# Fitting a helical minibinder to a mixed polar and nonpolar surface

How can a small protein cover an oily, methionine-rich patch while accommodating the charged side chains and exposed backbone around it? Burying nonpolar surface generally favors binding, but polar groups stripped of water need new partners. This site, on subunit IIA of a bacterial PTS galactitol transporter, poses that problem to a 74-residue minibinder.

Target sequence: MSSETVQSGAPQSGTPVLRRKVTVVNTRGLHARAAAKLVTLAERYSACMNIVHDGQSVPACSIMGLMMLGAGKGSTITVEAEGWDAREALDGVAGLIEAGFHED

Starting binder: SAFDMFIAARIVAEAREMKNEVDKIRDEGLARAIKRALLNEFLKILREVREEVNEEDKKRVDKAMEIAKEIFSQ

Here is the predicted structure of the unmutated complex.
């Protein structure tokens, strides 16, 4: 089960950034097809989303960025979402990752 | 497949956007060094994509690699 941490945005902002740690479970990790599935799903939401691994943050809309993270099986990554549908976006993308991108 | 074509086309679009950002760097030596590093990373990623797609789409990935070389040589 992945863990979720909610952190409010800066004091001058009323929109919190939601964060959820998830473990990559599919054999190939954030490879090309997985990254493409993530990008396609993330683009269905209005929320601004980032994926974080080992201190590197990339937009969830960038296939190149996602693949460059090097998140293999067993890696812990953080999904970040901000916007009016951030909860739905976070749940959707984290769910895809937890489902192993429907591979394996 | 359409999904495989989406992947390569999306990566080329990302390369163009990154080149546009690097071109804003005033230090031409630094910009050139960054372009070389970016090209190497894009080629590495495109080689990984090439191994995931069917034989027909490998030609599209090869073309994407040539386009990436052209993008970052300017």
């Amino acid at each position: 089960m992945s863990s979720e941490t909610v952190q409010s945005g800066a004091p001058q902002s009323g929109t919190p950034v939601l964060r959820r740690k998830v473990t990559v479970v599919n054999t190939r990790g954030l490879h090309a097809r997985a990254a493409a599935k993530l990008v396609t799903l993330a683009e269905r939401y209005s929320a601004c989303m980032n994926i974080v691994h080992d201190g590197q943050s990339v937009p969830a809309c960038s296939i190149m960025g996602l693949m460059m993270l090097g998140a293999g099986k067993g890696s812990t990554i953080t999904v970040e979402a901000e916007g009016w549908d951030a909860r739905e976006a976070l749940d959707g993308v984290a769910g895809l990752i937890e489902a192993g991108f429907h591979e394996d | 497949s359409a999904f495989d074509m989406f992947i390569a086309a999306r990566i080329v679009a990302e390369a163009r956007e990154m080149k546009n950002e690097v071109d804003k760097i005033r230090d031409e030596g630094l910009a050139r060094a960054i372009k070389r590093a970016l090209l190497n990373e894009f080629l590495k990623i495109l080689r990984e994509v090439r191994e995931e797609v069917n034989e027909e789409d490998k030609k599209r990935v090869d073309k994407a690699m040539e386009i990436a070389k052209e993008i970052f040589s300017q």

All structures and changes in binding described here are computed, not measured. Each mutant is built from and compared with the template, the best design so far, which changes only when a mutant improves on it.

## Phe42 to Ala

Phe42, in the binder's second helix, rests against target Met64. What follows from cutting it back to alanine?

Prediction: The replacement is expected to enhance affinity, and it enters the template. Ala42 still touches Met64, and binder Ile11, Glu14 and Met18 now pack there too, although binder Glu52 loses contacts with target Arg28 and His31. Removing the ring probably lets Met64 settle between the helices.

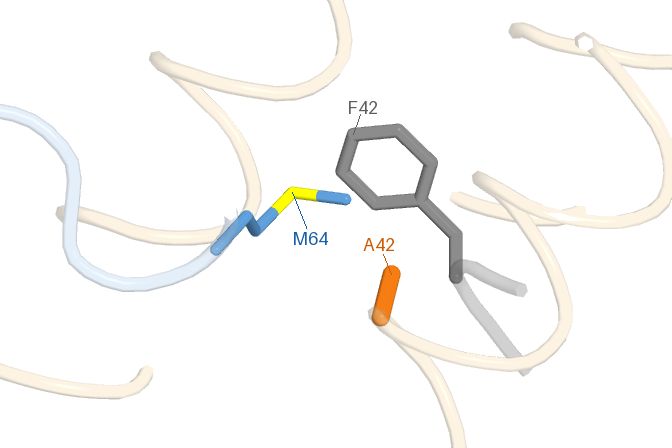
Phe42 to Ala, with the old side chain gray, the new one orange and target Met64 blue. In every panel, a dashed line is a polar contact in that particular model; the text goes by what most predictions agree on, which may be fewer bonds.

## Glu41 to Thr

Neighboring binder Glu41 lies against target Met67 and Met68. How does threonine fare there?

Prediction: It is predicted to strengthen binding and is carried forward. Thr41 contacts target Met64 and Met68, while binder Lys44 takes up Met67. A short, uncharged side chain plausibly suits these methionines better than a carboxylate, which is costly to shield from water.

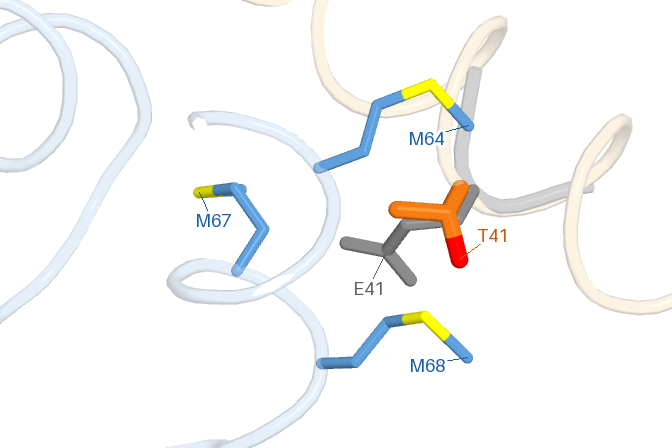
Glu41 to Thr beside target Met64, Met67 and Met68.

## Phe6 to Trp and Ile11 to Thr

In the binder's first helix, Phe6 grazes target Thr40, and Ile11 contacts target Ile63 and Met64. What happens with tryptophan and threonine in their places?

Prediction: The pair is computed to be favorable and joins the template. Trp6 spans target Ala36, Thr40 and Ile63, whereas Thr11 hardly reaches the old partners. The broader ring may account for the gain, but neither replacement is tested alone.

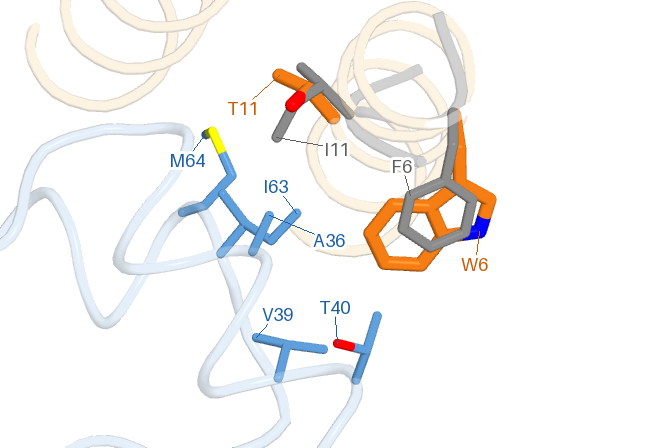
Phe6 to Trp and Ile11 to Thr with target Ala36, Thr40, Ile63 and Met64.

## Lys44 to Val

Lys44, in the binder's second helix, leans on target Met67. Does valine change matters?

Prediction: The replacement is predicted to be neutral, so the template stands. Val44 only brushes Met67. Binder Glu48 gains a hydrogen bond to target His31, while binder Glu52 loses its salt bridge to target Arg28, shifts that may offset each other.

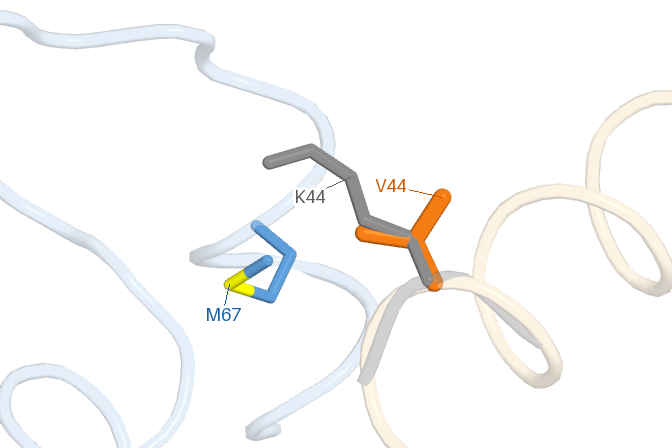
Lys44 to Val next to target Met67.

## Glu14 to Trp

Glu14, in the binder's first helix, nestles against target Ser62, Ile63 and Met64, hydrogen bonding to the serine and to the backbone of the other two. What does tryptophan do here?

Prediction: It is expected to reduce affinity sharply. Trp14 retains only packing against Met64, and contacts from binder Met18 to target Met64 and binder Ile45 to target Ile63 disappear. An indole cannot accept hydrogen bonds as a carboxylate does, which likely leaves the target backbone unsatisfied.

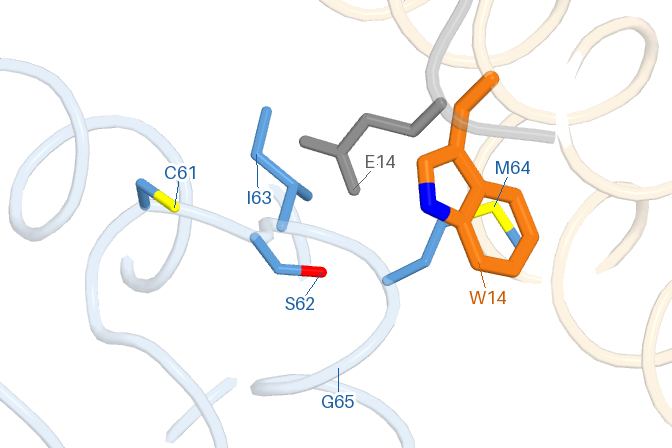
Glu14 to Trp along target Cys61 through Gly65.

## Met18 to Phe

Farther along the same binder helix, Met18 touches target Met64. How does an aromatic ring compare?

Prediction: Computed binding is essentially unchanged. Phe18 also touches Met64, suggesting that either nonpolar side chain can serve. The template keeps methionine.

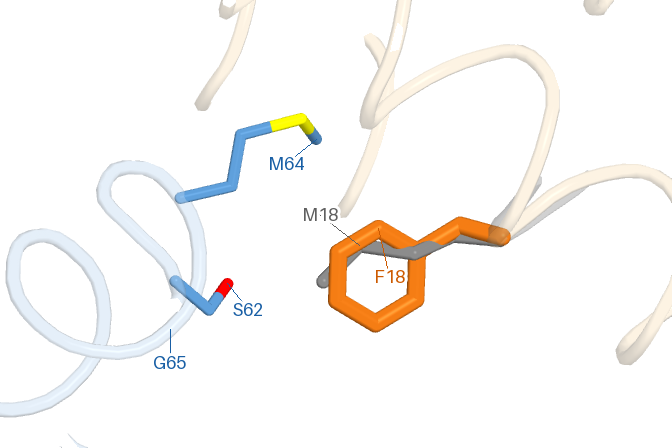
Met18 to Phe near target Ser62, Met64 and Gly65.

## Asp4 to Tyr and Arg10 to Leu

On the binder's first helix, Asp4 forms a salt bridge with target Arg33. Binder Arg10 forms another with target Glu43, hydrogen bonds to the Cys61 backbone and lies against Ile63. What if tyrosine and leucine replace them?

Prediction: This mutant is predicted to be strongly deleterious. Tyr4 hydrogen bonds to Arg33, and Leu10 keeps only the Ile63 contact. Among other shifts, binder Trp6 leaves target Thr40 and Ile63 for Val39. Lost charge pairing and disturbed packing may both contribute, and the blame cannot be divided between the replacements.

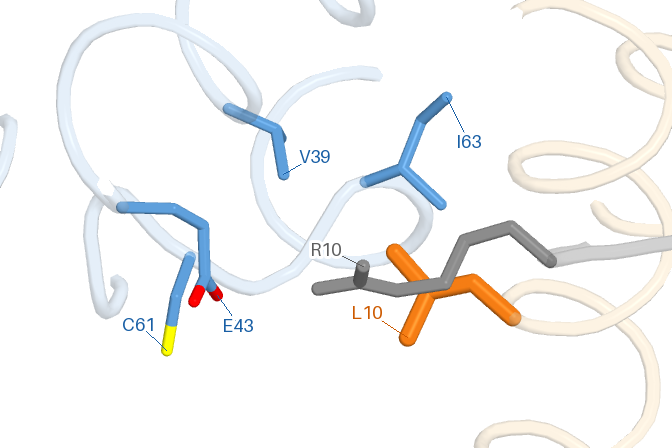
Arg10 to Leu among target Val39, Glu43, Cys61 and Ile63.

## Arg10 to Lys

Binder Arg10 engages target Glu43, Cys61 and Ile63. What is the effect of lysine, which is also positive?

Prediction: The replacement is predicted to be harmless, without improving on the template. Lys10 contacts Ile63 but makes neither the salt bridge nor the backbone hydrogen bond. Those interactions appear dispensable, at least while a long, positive side chain remains.

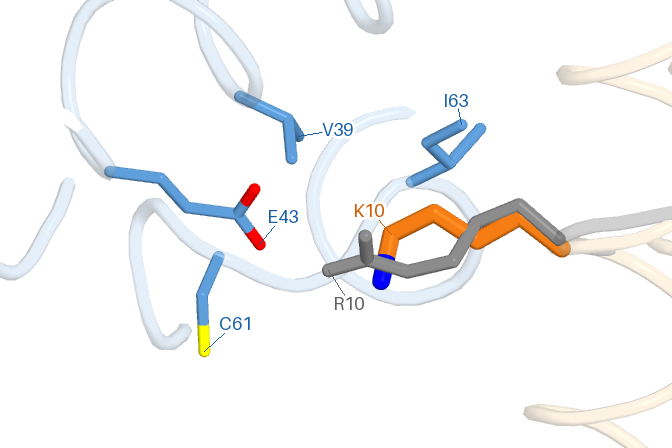
Arg10 to Lys with target Val39, Glu43, Cys61 and Ile63.

## Thr41 to Val and Glu48 to Gln

In the binder's second helix, Thr41 meets target Met64 and Met68. Binder Glu48 pairs with target Arg28 and both touches Ala32 and hydrogen bonds to its backbone. How do valine and glutamine perform?

Prediction: Together they are predicted to be neutral. Val41 keeps both methionine contacts, and Gln48 holds Ala32 without the salt bridge, while binder Leu38 loses target Met68. Similar side-chain shapes probably preserve the fit.

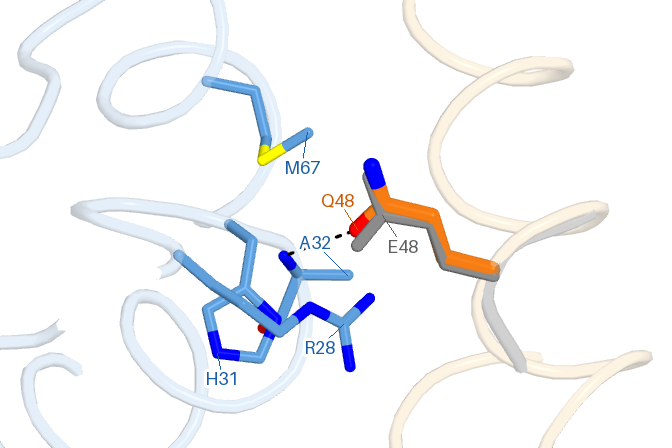
Glu48 to Gln near target Arg28, His31, Ala32 and Met67.

## Glu48 to Gln

What if binder Glu48, the partner of target Arg28 and Ala32, becomes glutamine on its own?

Prediction: Affinity is expected to stay about the same. Gln48 again loses the salt bridge but keeps the packing and backbone hydrogen bond at Ala32. An amide can accept that bond too, so the charge seems unnecessary.

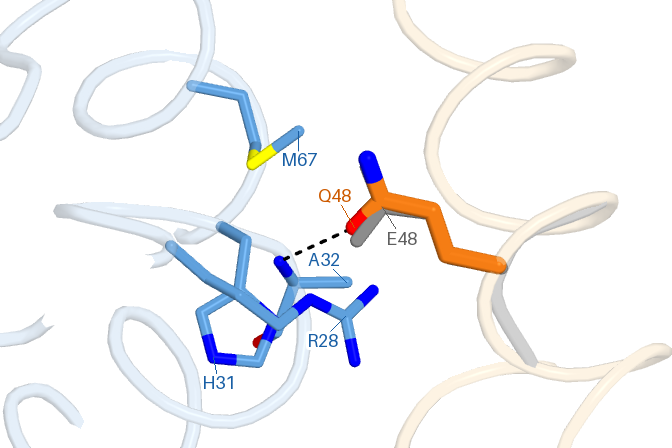
Glu48 to Gln alongside target Arg28, His31, Ala32 and Met67.

## Ala68 to Val

Ala68, in the binder's third helix, makes no lasting contact with the target. Does valine make a difference?

Prediction: It is computed to have little effect. Val68 also stays clear of the interface, and the binder presumably accommodates the extra bulk.

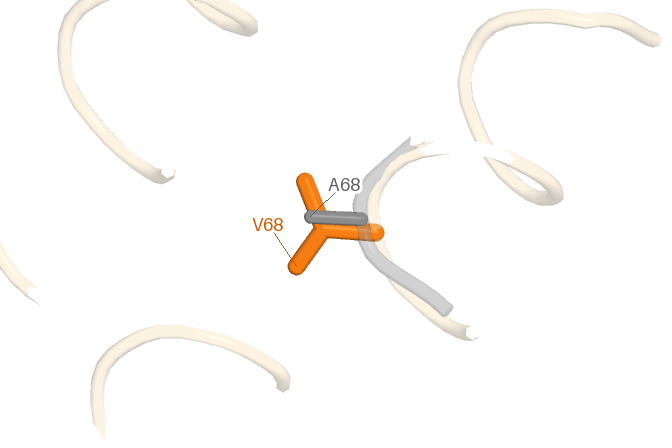
Ala68 to Val, with no target residue close enough to show.

## Asp4 to Gln

Binder Asp4 pairs its charge with target Arg33. What comes of an uncharged glutamine?

Prediction: The replacement is predicted to be neutral. Gln4 only skims Arg33, and binder Ile7 loses its contact with that arginine. The salt bridge may contribute little, as is common where water competes for the charges.

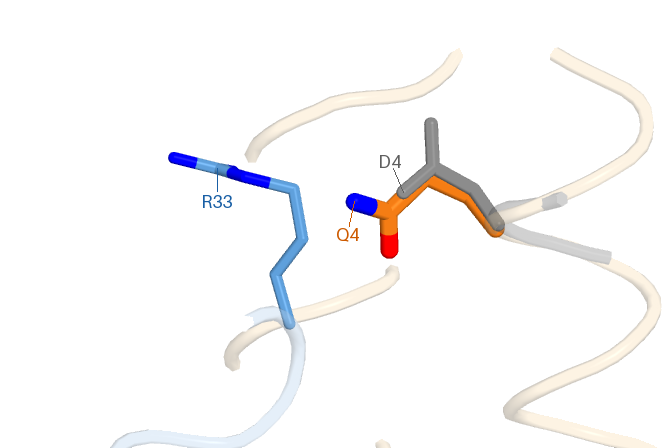
Asp4 to Gln opposite target Arg33.

## Asp4 to Gln and Ile7 to Trp

Binder Ile7 sits against target Arg33 and Ala36, one turn from the Asp4 salt bridge. How does tryptophan at position 7 combine with glutamine at position 4?

Prediction: The combination is predicted to weaken binding greatly. Trp7 touches target Ala32, Arg33 and Ala36, and Gln4 scarcely reaches Arg33. Binder Phe3, Trp6 and Glu52 lose their respective contacts with target Lys37, Thr40 and Arg28. Since Gln4 alone is tolerated, the tryptophan is the likely cause, perhaps by wedging the helix out of place.

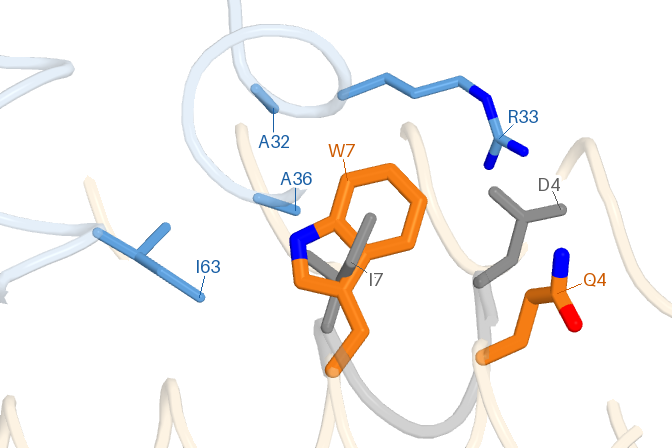
Ile7 to Trp and Asp4 to Gln with target Ala32, Arg33, Ala36 and Ile63.

## Asp4 to Trp

What happens when binder Asp4, the salt-bridge partner of target Arg33, becomes tryptophan?

Prediction: This is computed to be highly unfavorable. Trp4 lies against Arg33, but binder Phe3 loses target Lys37, and binder Trp6 loses target Thr40 and Ile63. New contacts from binder Ile7 and Glu48 do not compensate. Because glutamine gives up the same charge without penalty, bulk is the more plausible problem, consistent with the mutant containing Tyr4.

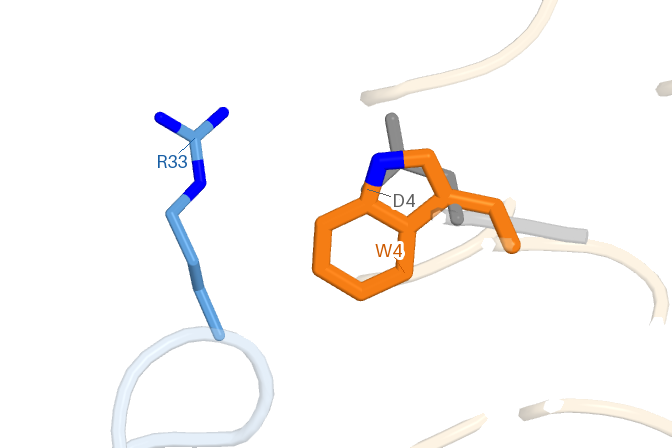
Asp4 to Trp beside target Arg33.

## Glu14 to Asp

Binder Glu14 hydrogen bonds to target Ser62 and the backbone of Ile63 and Met64. How does aspartate, with the same charge, compare?

Prediction: It is predicted to be harmful, though less so than tryptophan. Asp14 keeps the Ile63 backbone bond and touches Met64, but the other hydrogen bonds vanish, as does the bridge from binder Glu52 to target Arg28. One methylene shorter, aspartate probably lacks the reach.

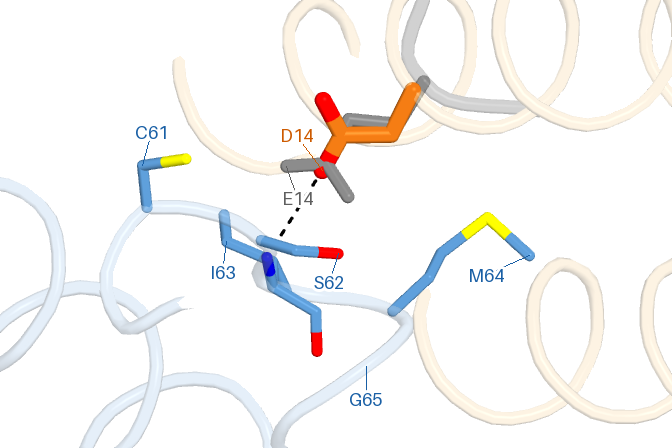
Glu14 to Asp along target Cys61 through Gly65.

## Arg10 to Thr and Ile45 to Tyr

Binder Arg10 contacts target Glu43, Cys61 and Ile63, while Ile45, in the binder's second helix, sits among target Ala32, Ile63, Met64 and Met67. What do threonine and tyrosine bring?

Prediction: They are expected to reduce affinity severely. No reliable bound arrangement emerges, so contacts cannot explain the result. Tyrosine may overfill the nonpolar space, but its effect is not separated from that of Thr10.

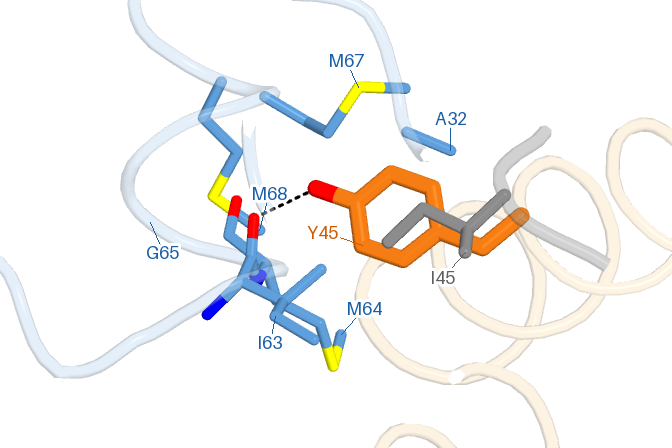
Ile45 to Tyr amid target Ala32, Ile63, Met64 and Met67.

## Asp27 to Ser and Glu52 to Leu

Asp27, in a binder loop, has no stable target partner, whereas Glu52, in the second helix, pairs with target Arg28. What results from serine and leucine?

Prediction: The mutant is predicted to be neutral and is not adopted. Ser27 stays out of contact, and Leu52 rests against target Arg33, possibly making up for the lost salt bridge.

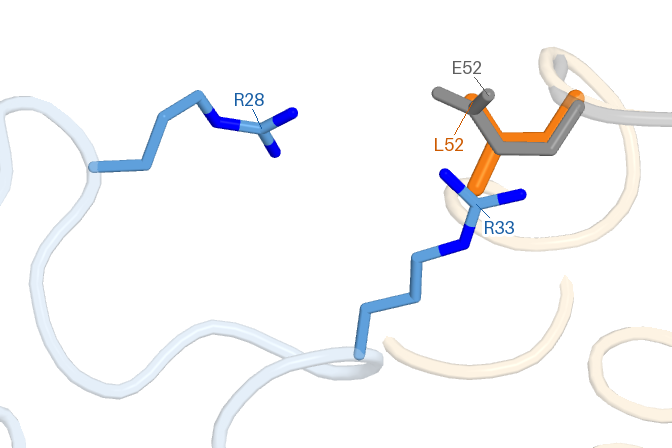
Glu52 to Leu near target Arg28 and Arg33.

## The resulting design

The best design carries Phe42 to Ala, Glu41 to Thr, Phe6 to Trp and Ile11 to Thr, and is predicted to bind far more strongly than the starting binder.

Final sequence: SAFDMWIAARTVAEAREMKNEVDKIRDEGLARAIKRALLNTALKILREVREEVNEEDKKRVDKAMEIAKEIFSQ

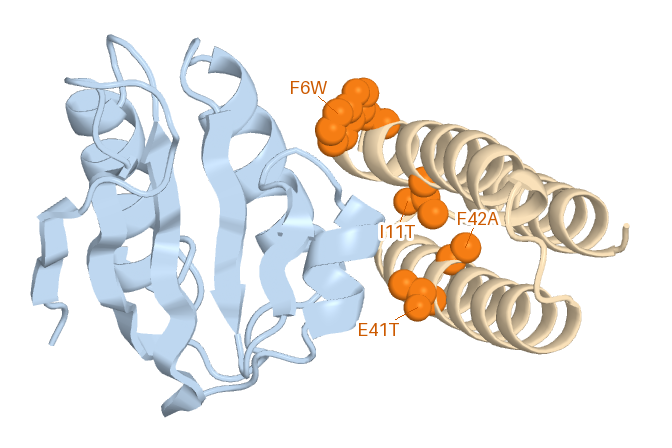
The final complex, with the target pale blue, the binder pale orange and side chains that differ from the start as orange spheres.

## What this target wants from a binder

The predictions favor a close, largely nonpolar fit around target Ile63, Met64, Met67 and Met68. On the binder, that means a small residue at 42, compact uncharged threonine or valine at 41, and methionine or phenylalanine at 18, with Ile45 at the center. Trp6, introduced together with Thr11, extends the packing across target Ala36 and Thr40.

The clearest polar preference is for binder Glu14, whose carboxylate reaches target Ser62 and the adjoining backbone. The salt bridges from binder positions 4, 10, 48 and 52 each appear expendable, although position 10 is tolerated only as arginine or lysine in these mutants. The predictions argue against shortening or enlarging Glu14, against bulky aromatics at 4 and probably 7, and, less certainly, against tyrosine at 45.